The binder covers a surface made mostly of loops, with a little strand, on the glucosidase 2 subunit beta-like protein from Euteleostomi. This patch mixes aromatic and other nonpolar side chains with charged groups and accessible backbone. The binder itself is a helical miniprotein of 86 residues.

Target sequence, which may be one domain of the protein: MLFCTLTVLAAEETRDDYRLTEKHLYQIKEDIRKLEEELSMDFGPHHEFVFMHRECYEITNEYVYKICPFHKVTQKSKQGGMETLLGVWGSWAGSEENKYSMMKFEDGAPCWQGPYRSVQVKLLCGEQTAVMSSAEPSHCEYLFELQTPAACNQPAPALKHEEL

Starting binder: NLKKANKKRAKELKKKIEEESKKSPDMADKRRKYANELFDIVRFVGELENSKEIEKKGEEIVDKIGKGKGNKVELVEELIKVLFGE

This is the structural model for those sequences.
Amino acid sequence: MLFCTLTVLAAEETRDDYRLTEKHLYQIKEDIRKLEEELSMDFGPHHEFVFMHRECYEITNEYVYKICPFHKVTQKSKQGGMETLLGVWGSWAGSEENKYSMMKFEDGAPCWQGPYRSVQVKLLCGEQTAVMSSAEPSHCEYLFELQTPAACNQPAPALKHEEL
Amino acid sequence: NLKKANKKRAKELKKKIEEESKKSPDMADKRRKYANELFDIVRFVGELENSKEIEKKGEEIVDKIGKGKGNKVELVEELIKVLFGE
Repeated sequence: MLFCTLTVLAAEETRDDYRLTEKHLYQIKEDIRKLEEELSMDFGPHHEFVFMHRECYEITNEYVYKICPFHKVTQKSKQGGMETLLGVWGSWAGSEENKYSMMKFEDGAPCWQGPYRSVQVKLLCGEQTAVMSSAEPSHCEYLFELQTPAACNQPAPALKHEEL
Repeated sequence: NLKKANKKRAKELKKKIEEESKKSPDMADKRRKYANELFDIVRFVGELENSKEIEKKGEEIVDKIGKGKGNKVELVEELIKVLFGE
């Protein structure tokens, strides 16, 4: 009986150590995945947009909108409360001449009688990084204008008349 | 905490709906926005309670509010009872 009891306790301790090792290994794999994801992010051909990573920019009108490039966009009531997700970073979605003229965020919170929320952010050349406007041109589809020095080294957005 | 904050927000939305109904009984410009805010609260509470029944009942009431069917203040009162048991 004593020998069987010690063998069972040793097996249980080994199983617990194995589980801790598996949990630690899982966390290491997740850390590597996150780092690889960050390394694959497109911050521009000269890394012009890297300074925006982990930064957030706000504009307030009917709601407080928070745009965090390469991460997410949210809104909340001006009185506070929980944030509603408007979109998660998707991709650069600008024109063929300048793909960096537009950001796309997708897969936001479900919308009452509408698509899942999504966001486009138009980038404009400016001396400071700031959100200049907000709109909802289609139900639960949001459009923001963000000025930034990082957009000044990109081709101007193509306007049909200006090209002539 | 977040549940209490959402209950407080629902009561604030009830007051806003009451005020806007005095200005414009149909509230056509704001019904969709109020419905969206209430919809977010319904989904939060349904997820927190792990209850598809709360979510379904709450969404039906939000749909009436958003479509302008019935007394919107009374509908928000009914919604608060469904979500928070009061």

All structures and outcomes here are computed from predicted interfaces, and none is measured.

Most starting contacts come from the binder's second helix. Its Arg32, Ala35, Asn36 and Phe39 gather around target Trp112, while its Glu37, Asp40 and Phe44 meet target Tyr63, Arg117 and Met82, respectively. Each round applies one or more swaps to the reference, meaning the best design so far, and is judged against it.

What follows from p.Glu74Lys, a charge reversal in the binder's fourth helix?

Affinity is expected to stay about the same. Neither the glutamate nor the lysine keeps up any contact with the target, which probably explains why the charge matters so little. The starting design remains the reference.

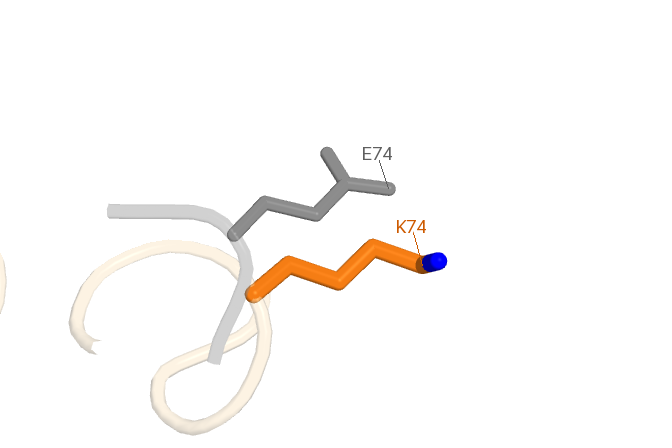
The binder swap p.Glu74Lys has no target residue near enough to draw; close-ups show the old side chain in gray, the new in orange and any target residues in blue. Each close-up shows one of several predicted models, with close polar atoms joined by dashes; the text follows the consensus of the predictions, so the two can differ.

How does the binder fare with p.Glu37Val + p.Phe44Tyr, both in its second helix?

It ranks far worse, and the pair is dropped. In the reference, binder Glu37 lies against target Tyr63 and hydrogen-bonds to it, while binder Phe44 rests on target Met82. The variant cannot be placed reliably on the target. Valine could not make that hydrogen bond, and tyrosine adds a hydroxyl beside a nonpolar partner, but the two effects cannot be separated.

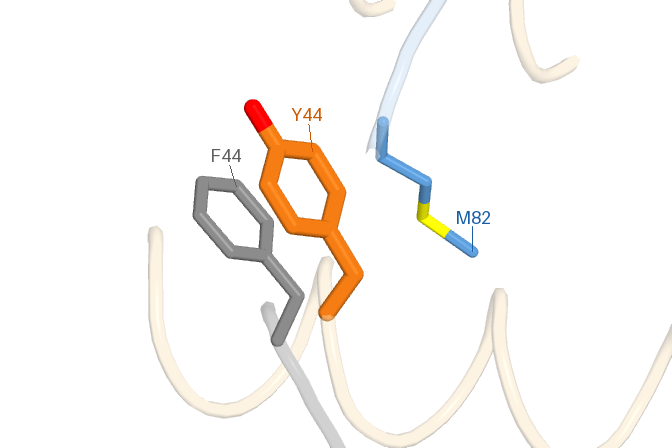
The binder swap p.Phe44Tyr is shown with target Met82.

What does p.Phe44Met do on its own?

This swap is expected to reduce affinity, so phenylalanine stays. The methionine still touches target Met82 and also reaches Thr84. Elsewhere, binder Leu2 meets target Met82 and binder Asn36 meets target His139. These added contacts do not explain the loss, though trading a rigid ring for a flexible chain may carry a cost.

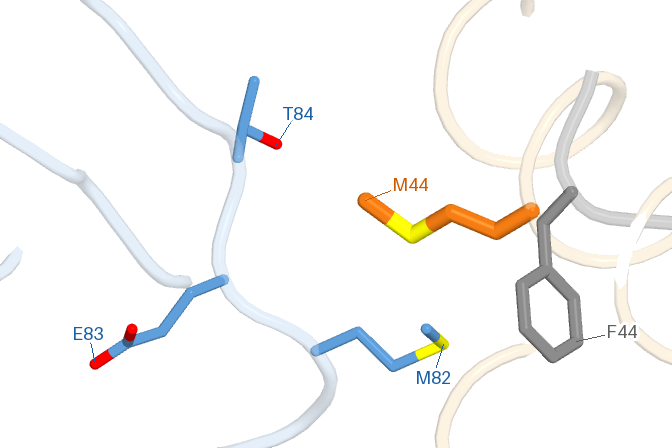
Target Met82, Glu83 and Thr84 appear beside the binder swap p.Phe44Met.

Where does p.Arg9His + p.Asp40Arg, spanning the first and second helices, leave the design?

The pair is predicted to destabilize the complex greatly and is not kept. Binder Arg9 only grazes target Ser77 and Gln79, whereas binder Asp40 hydrogen-bonds to target Thr84 and forms a salt bridge with target Arg117. No dependable arrangement emerges for the variant. Repulsion between the new arginine and target Arg117 is a plausible cause, although neither swap is tested alone.

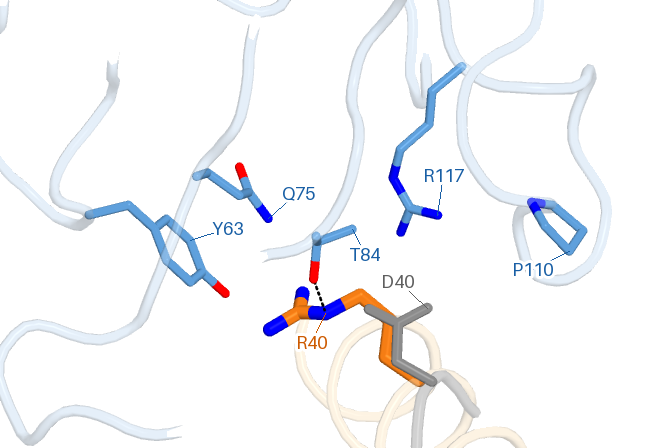
The binder swap p.Asp40Arg is drawn among target Tyr63, Gln75, Thr84, Pro110 and Arg117.

What comes of p.Lys16Arg in the first helix?

The variant ranks level with the reference, which stays in place. Both side chains are positive, and neither engages the target steadily. Binder Lys33 stops nestling against target Glu62, at no evident cost.

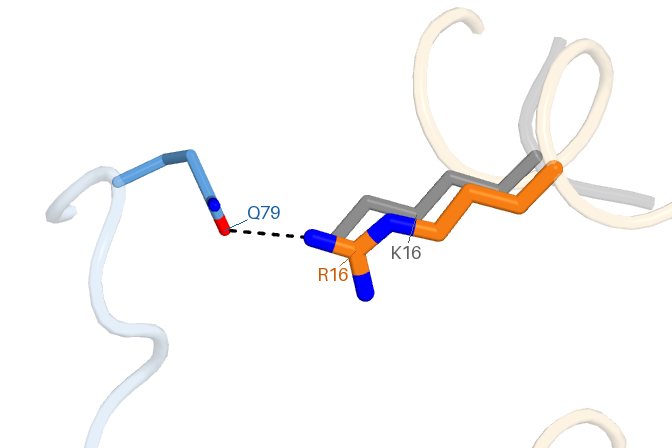
The binder swap p.Lys16Arg is shown with target Gln79.

How does p.Asn36Phe, in the second helix, turn out?

It is computed to be highly unfavorable and is discarded. Binder Asn36 sits against target Trp112 and hydrogen-bonds to its backbone, but with phenylalanine the binder's placement becomes uncertain. The site probably needs a compact polar group, since a phenyl ring cannot make that bond and demands more room.

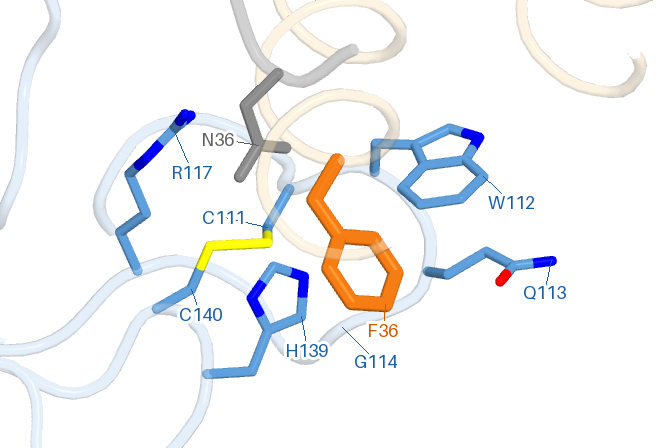
The binder swap p.Asn36Phe is overlaid on the reference pose, with target Cys111, Trp112, Gln113, Gly114, Arg117, His139 and Cys140.

What is the effect of p.Glu37Asn + p.Gly66Asn, in the second and third helices?

This variant is expected to be a much weaker binder, and the reference stands. Before the swaps, binder Glu37 bonds to target Tyr63 and binder Gly66 just brushes target Trp112. Afterward, the model offers no trustworthy contacts. The shorter asparagine may fail to reach the tyrosine, or a side chain replacing glycine may crowd the tryptophan. Glu37 again changes alongside another residue, so its importance is only suggested.

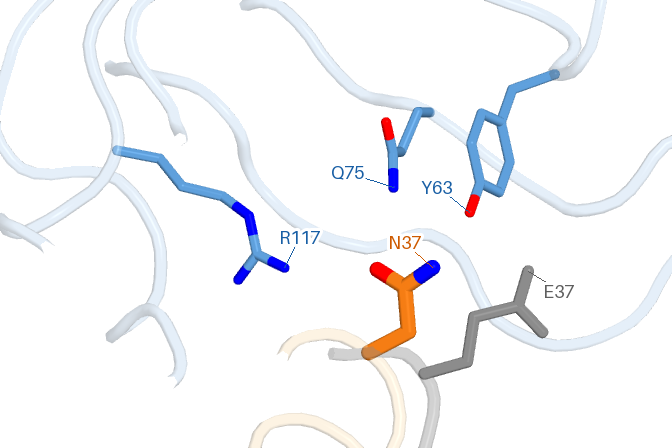
The binder swap p.Glu37Asn is overlaid on the reference pose near target Tyr63, Gln75 and Arg117.

What happens when the second helix receives p.Phe39Arg?

A large reduction in affinity is expected, so the swap is left behind. The ring of binder Phe39 lies across target Pro110, Cys111 and Trp112, while the arginine variant finds no convincing fit. A charged group is likely a poor match for this nonpolar patch, where it would shed water with little in return.

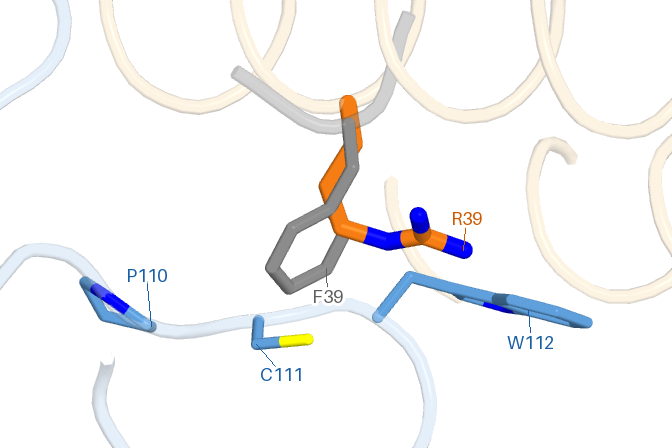
Target Pro110, Cys111 and Trp112 are drawn with the binder swap p.Phe39Arg, overlaid on the reference pose.

One helical turn away, how does p.Ala35Leu compare?

It is computed to be roughly neutral, and alanine is retained. Leucine touches target Trp112 just as alanine does. Binder Arg32 leaves that tryptophan and gains a salt bridge to target Glu136, while binder Leu2 and Asp40 pick up target Gly81 and Met82, respectively. The interface seems to absorb the extra bulk by rearranging.

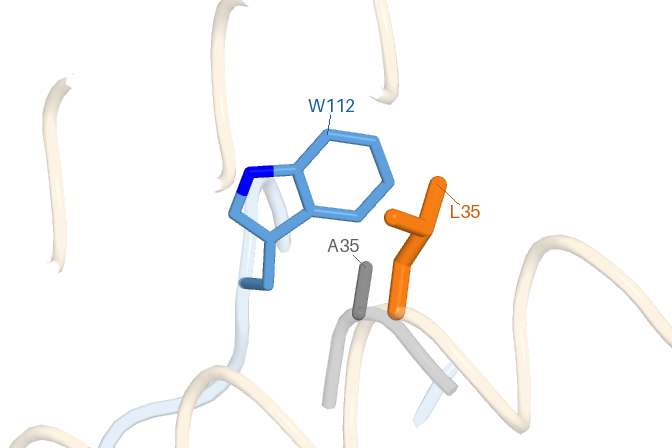
The binder swap p.Ala35Leu is shown beside target Trp112.

What results from p.Ala28Pro, in the loop before the second helix?

The swap is expected to enhance affinity, and this design becomes the reference. Neither residue has a lasting target contact. Elsewhere, binder Asn36 comes to rest on target His139, and binder Lys33 loses its close fit against target Glu62. Each shift has already appeared without a benefit, so the contacts leave the gain unexplained. Proline restricts the backbone and may steady the approach to the binding helix.

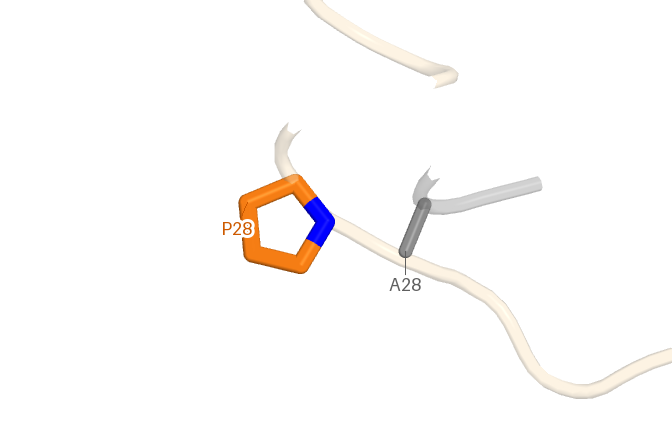
The binder swap p.Ala28Pro is shown, with no target residue close enough to draw.

With Pro28 in place, what does p.Ile54Leu do in the third helix?

Predicted affinity is essentially unchanged, and the swap is not adopted. These similar nonpolar residues both lack a persistent target contact. Binder Lys33 settles back against target Glu62, another hint that this packing counts for little.

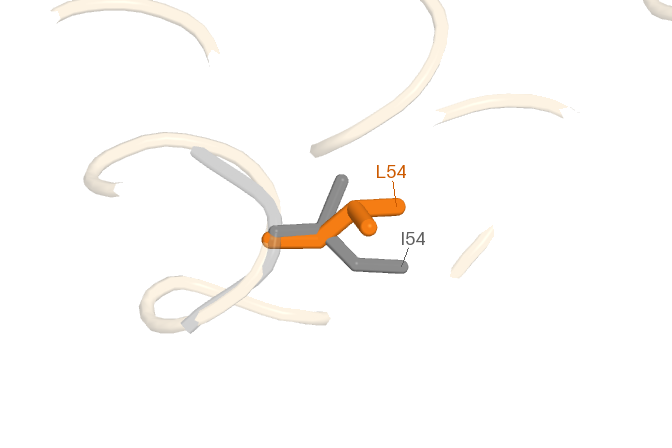
The binder swap p.Ile54Leu appears without target residues, as none lies near enough.

How does the complex respond to p.Phe39Ile in the second helix?

It is predicted to be strongly destabilized, so Phe39 stays. Isoleucine keeps the contact with target Trp112 but gives up Pro110 and Cys111, and binder Asn36 no longer leans on target Trp112 or His139. Hydrogen bonds gained from binder Asp40 to target Thr84, and from binder Arg43 to the backbone of target Pro110, do not compensate. Taken with the arginine round, this suggests that the patch needs a broad, flat ring and that nonpolar character alone is insufficient.

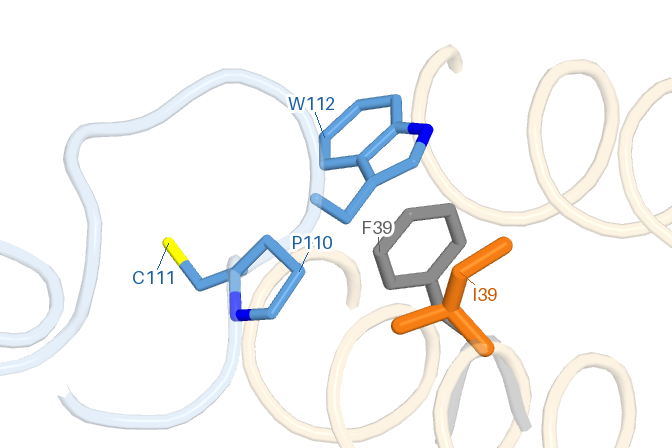
The binder swap p.Phe39Ile is shown with target Pro110, Cys111 and Trp112.

Where does p.Ala35Arg, in the same helix, place the design?

It ranks far worse than the reference and is set aside. Binder Ala35 sits against target Trp112, and with arginine no reliable bound structure is predicted. Since leucine is tolerated here, the trouble is probably arginine's charge or its greater length.

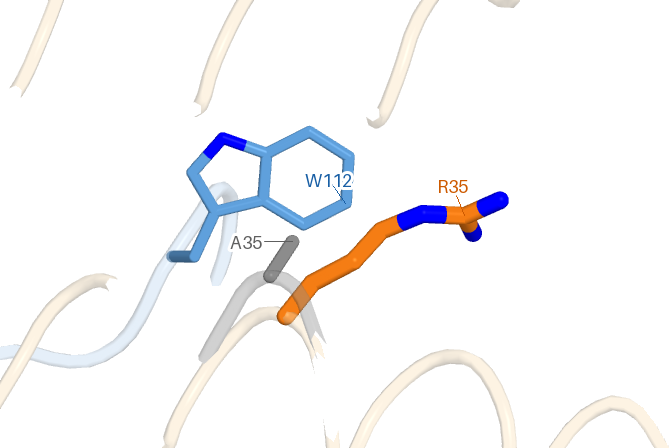
Target Trp112 is drawn next to the binder swap p.Ala35Arg.

What does p.Arg9Asn bring about in the first helix?

The variant is expected to be a stronger binder and takes over as the reference. Where arginine only skims target Ser77 and Gln79, asparagine hydrogen-bonds to target Ser77 and the backbone of Gly80. Binder Arg32 also gains hydrogen bonds to target His139 and the backbone of Gln113. A short amide appears to suit this glycine-rich target loop better than a long, mobile side chain.

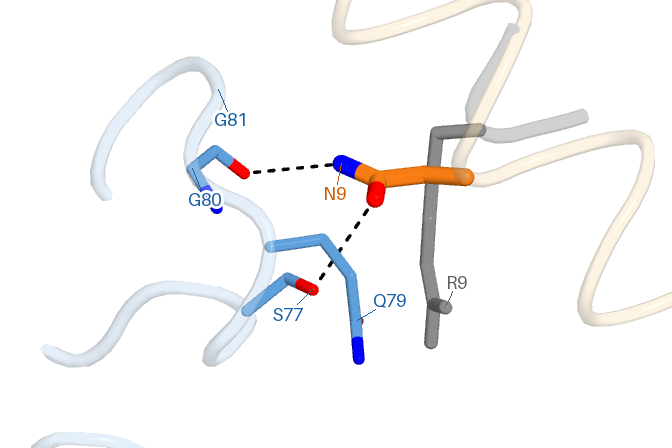
The binder swap p.Arg9Asn is shown with target Ser77, Gln79, Gly80 and Gly81.

How does p.Phe44Lys + p.Val76Ala, in the second and fourth helices, perform?

The pair is computed to be favorable, and both swaps enter the reference. Like phenylalanine, binder Lys44 lies along target Met82, but it also hydrogen-bonds to that residue's backbone and to target Thr84. Binder Leu48 now reaches target Met82 as well. Lysine's hydrocarbon stem and charged tip may supply a combination that methionine lacks. Binder position 76 has no regular target contact before or after, yet an indirect contribution cannot be excluded.

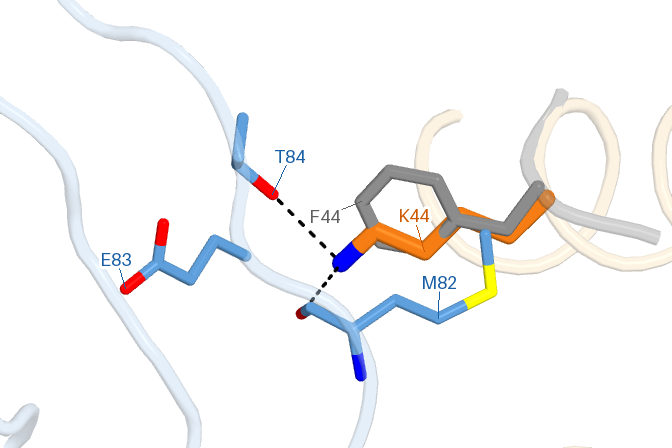
The binder swap p.Phe44Lys is drawn with target Met82, Glu83 and Thr84.

The best design overall carries p.Arg9Asn + p.Ala28Pro + p.Phe44Lys + p.Val76Ala. It ranks far better than the start, and its interface is predicted with confidence.

Its sequence: NLKKANKKNAKELKKKIEEESKKSPDMPDKRRKYANELFDIVRKVGELENSKEIEKKGEEIVDKIGKGKGNKVELAEELIKVLFGE

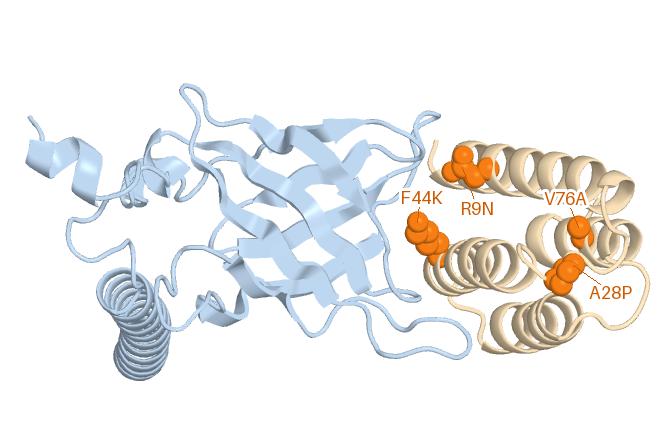
The whole final complex is shown with the target in pale blue, the binder in pale orange and the side chains that differ from the start as orange spheres.

The predictions favor a binder whose second helix closely surrounds target Trp112. That means an aromatic ring at binder position 39, a compact hydrogen-bonding amide at 36 and a nonpolar residue such as alanine or leucine at 35, with binder Arg32, Val62 and Lys67 completing the enclosure. Acidic residues at binder positions 37 and 40, facing target Tyr63 and Arg117, also seem worth keeping, though that evidence comes from paired swaps.

Along the target stretch from Ser77 to Thr84, the predictions favor well-placed hydrogen bonds from asparagine at binder position 9 and probably lysine at 44. They also favor proline at binder position 28, outside the interface, while the swaps tried at 16, 54 and 74 make little difference. They argue against arginine at binder positions 35 and 39, isoleucine at 39, a bulky ring at 36, methionine at 44 and, less certainly, a positive charge at 40.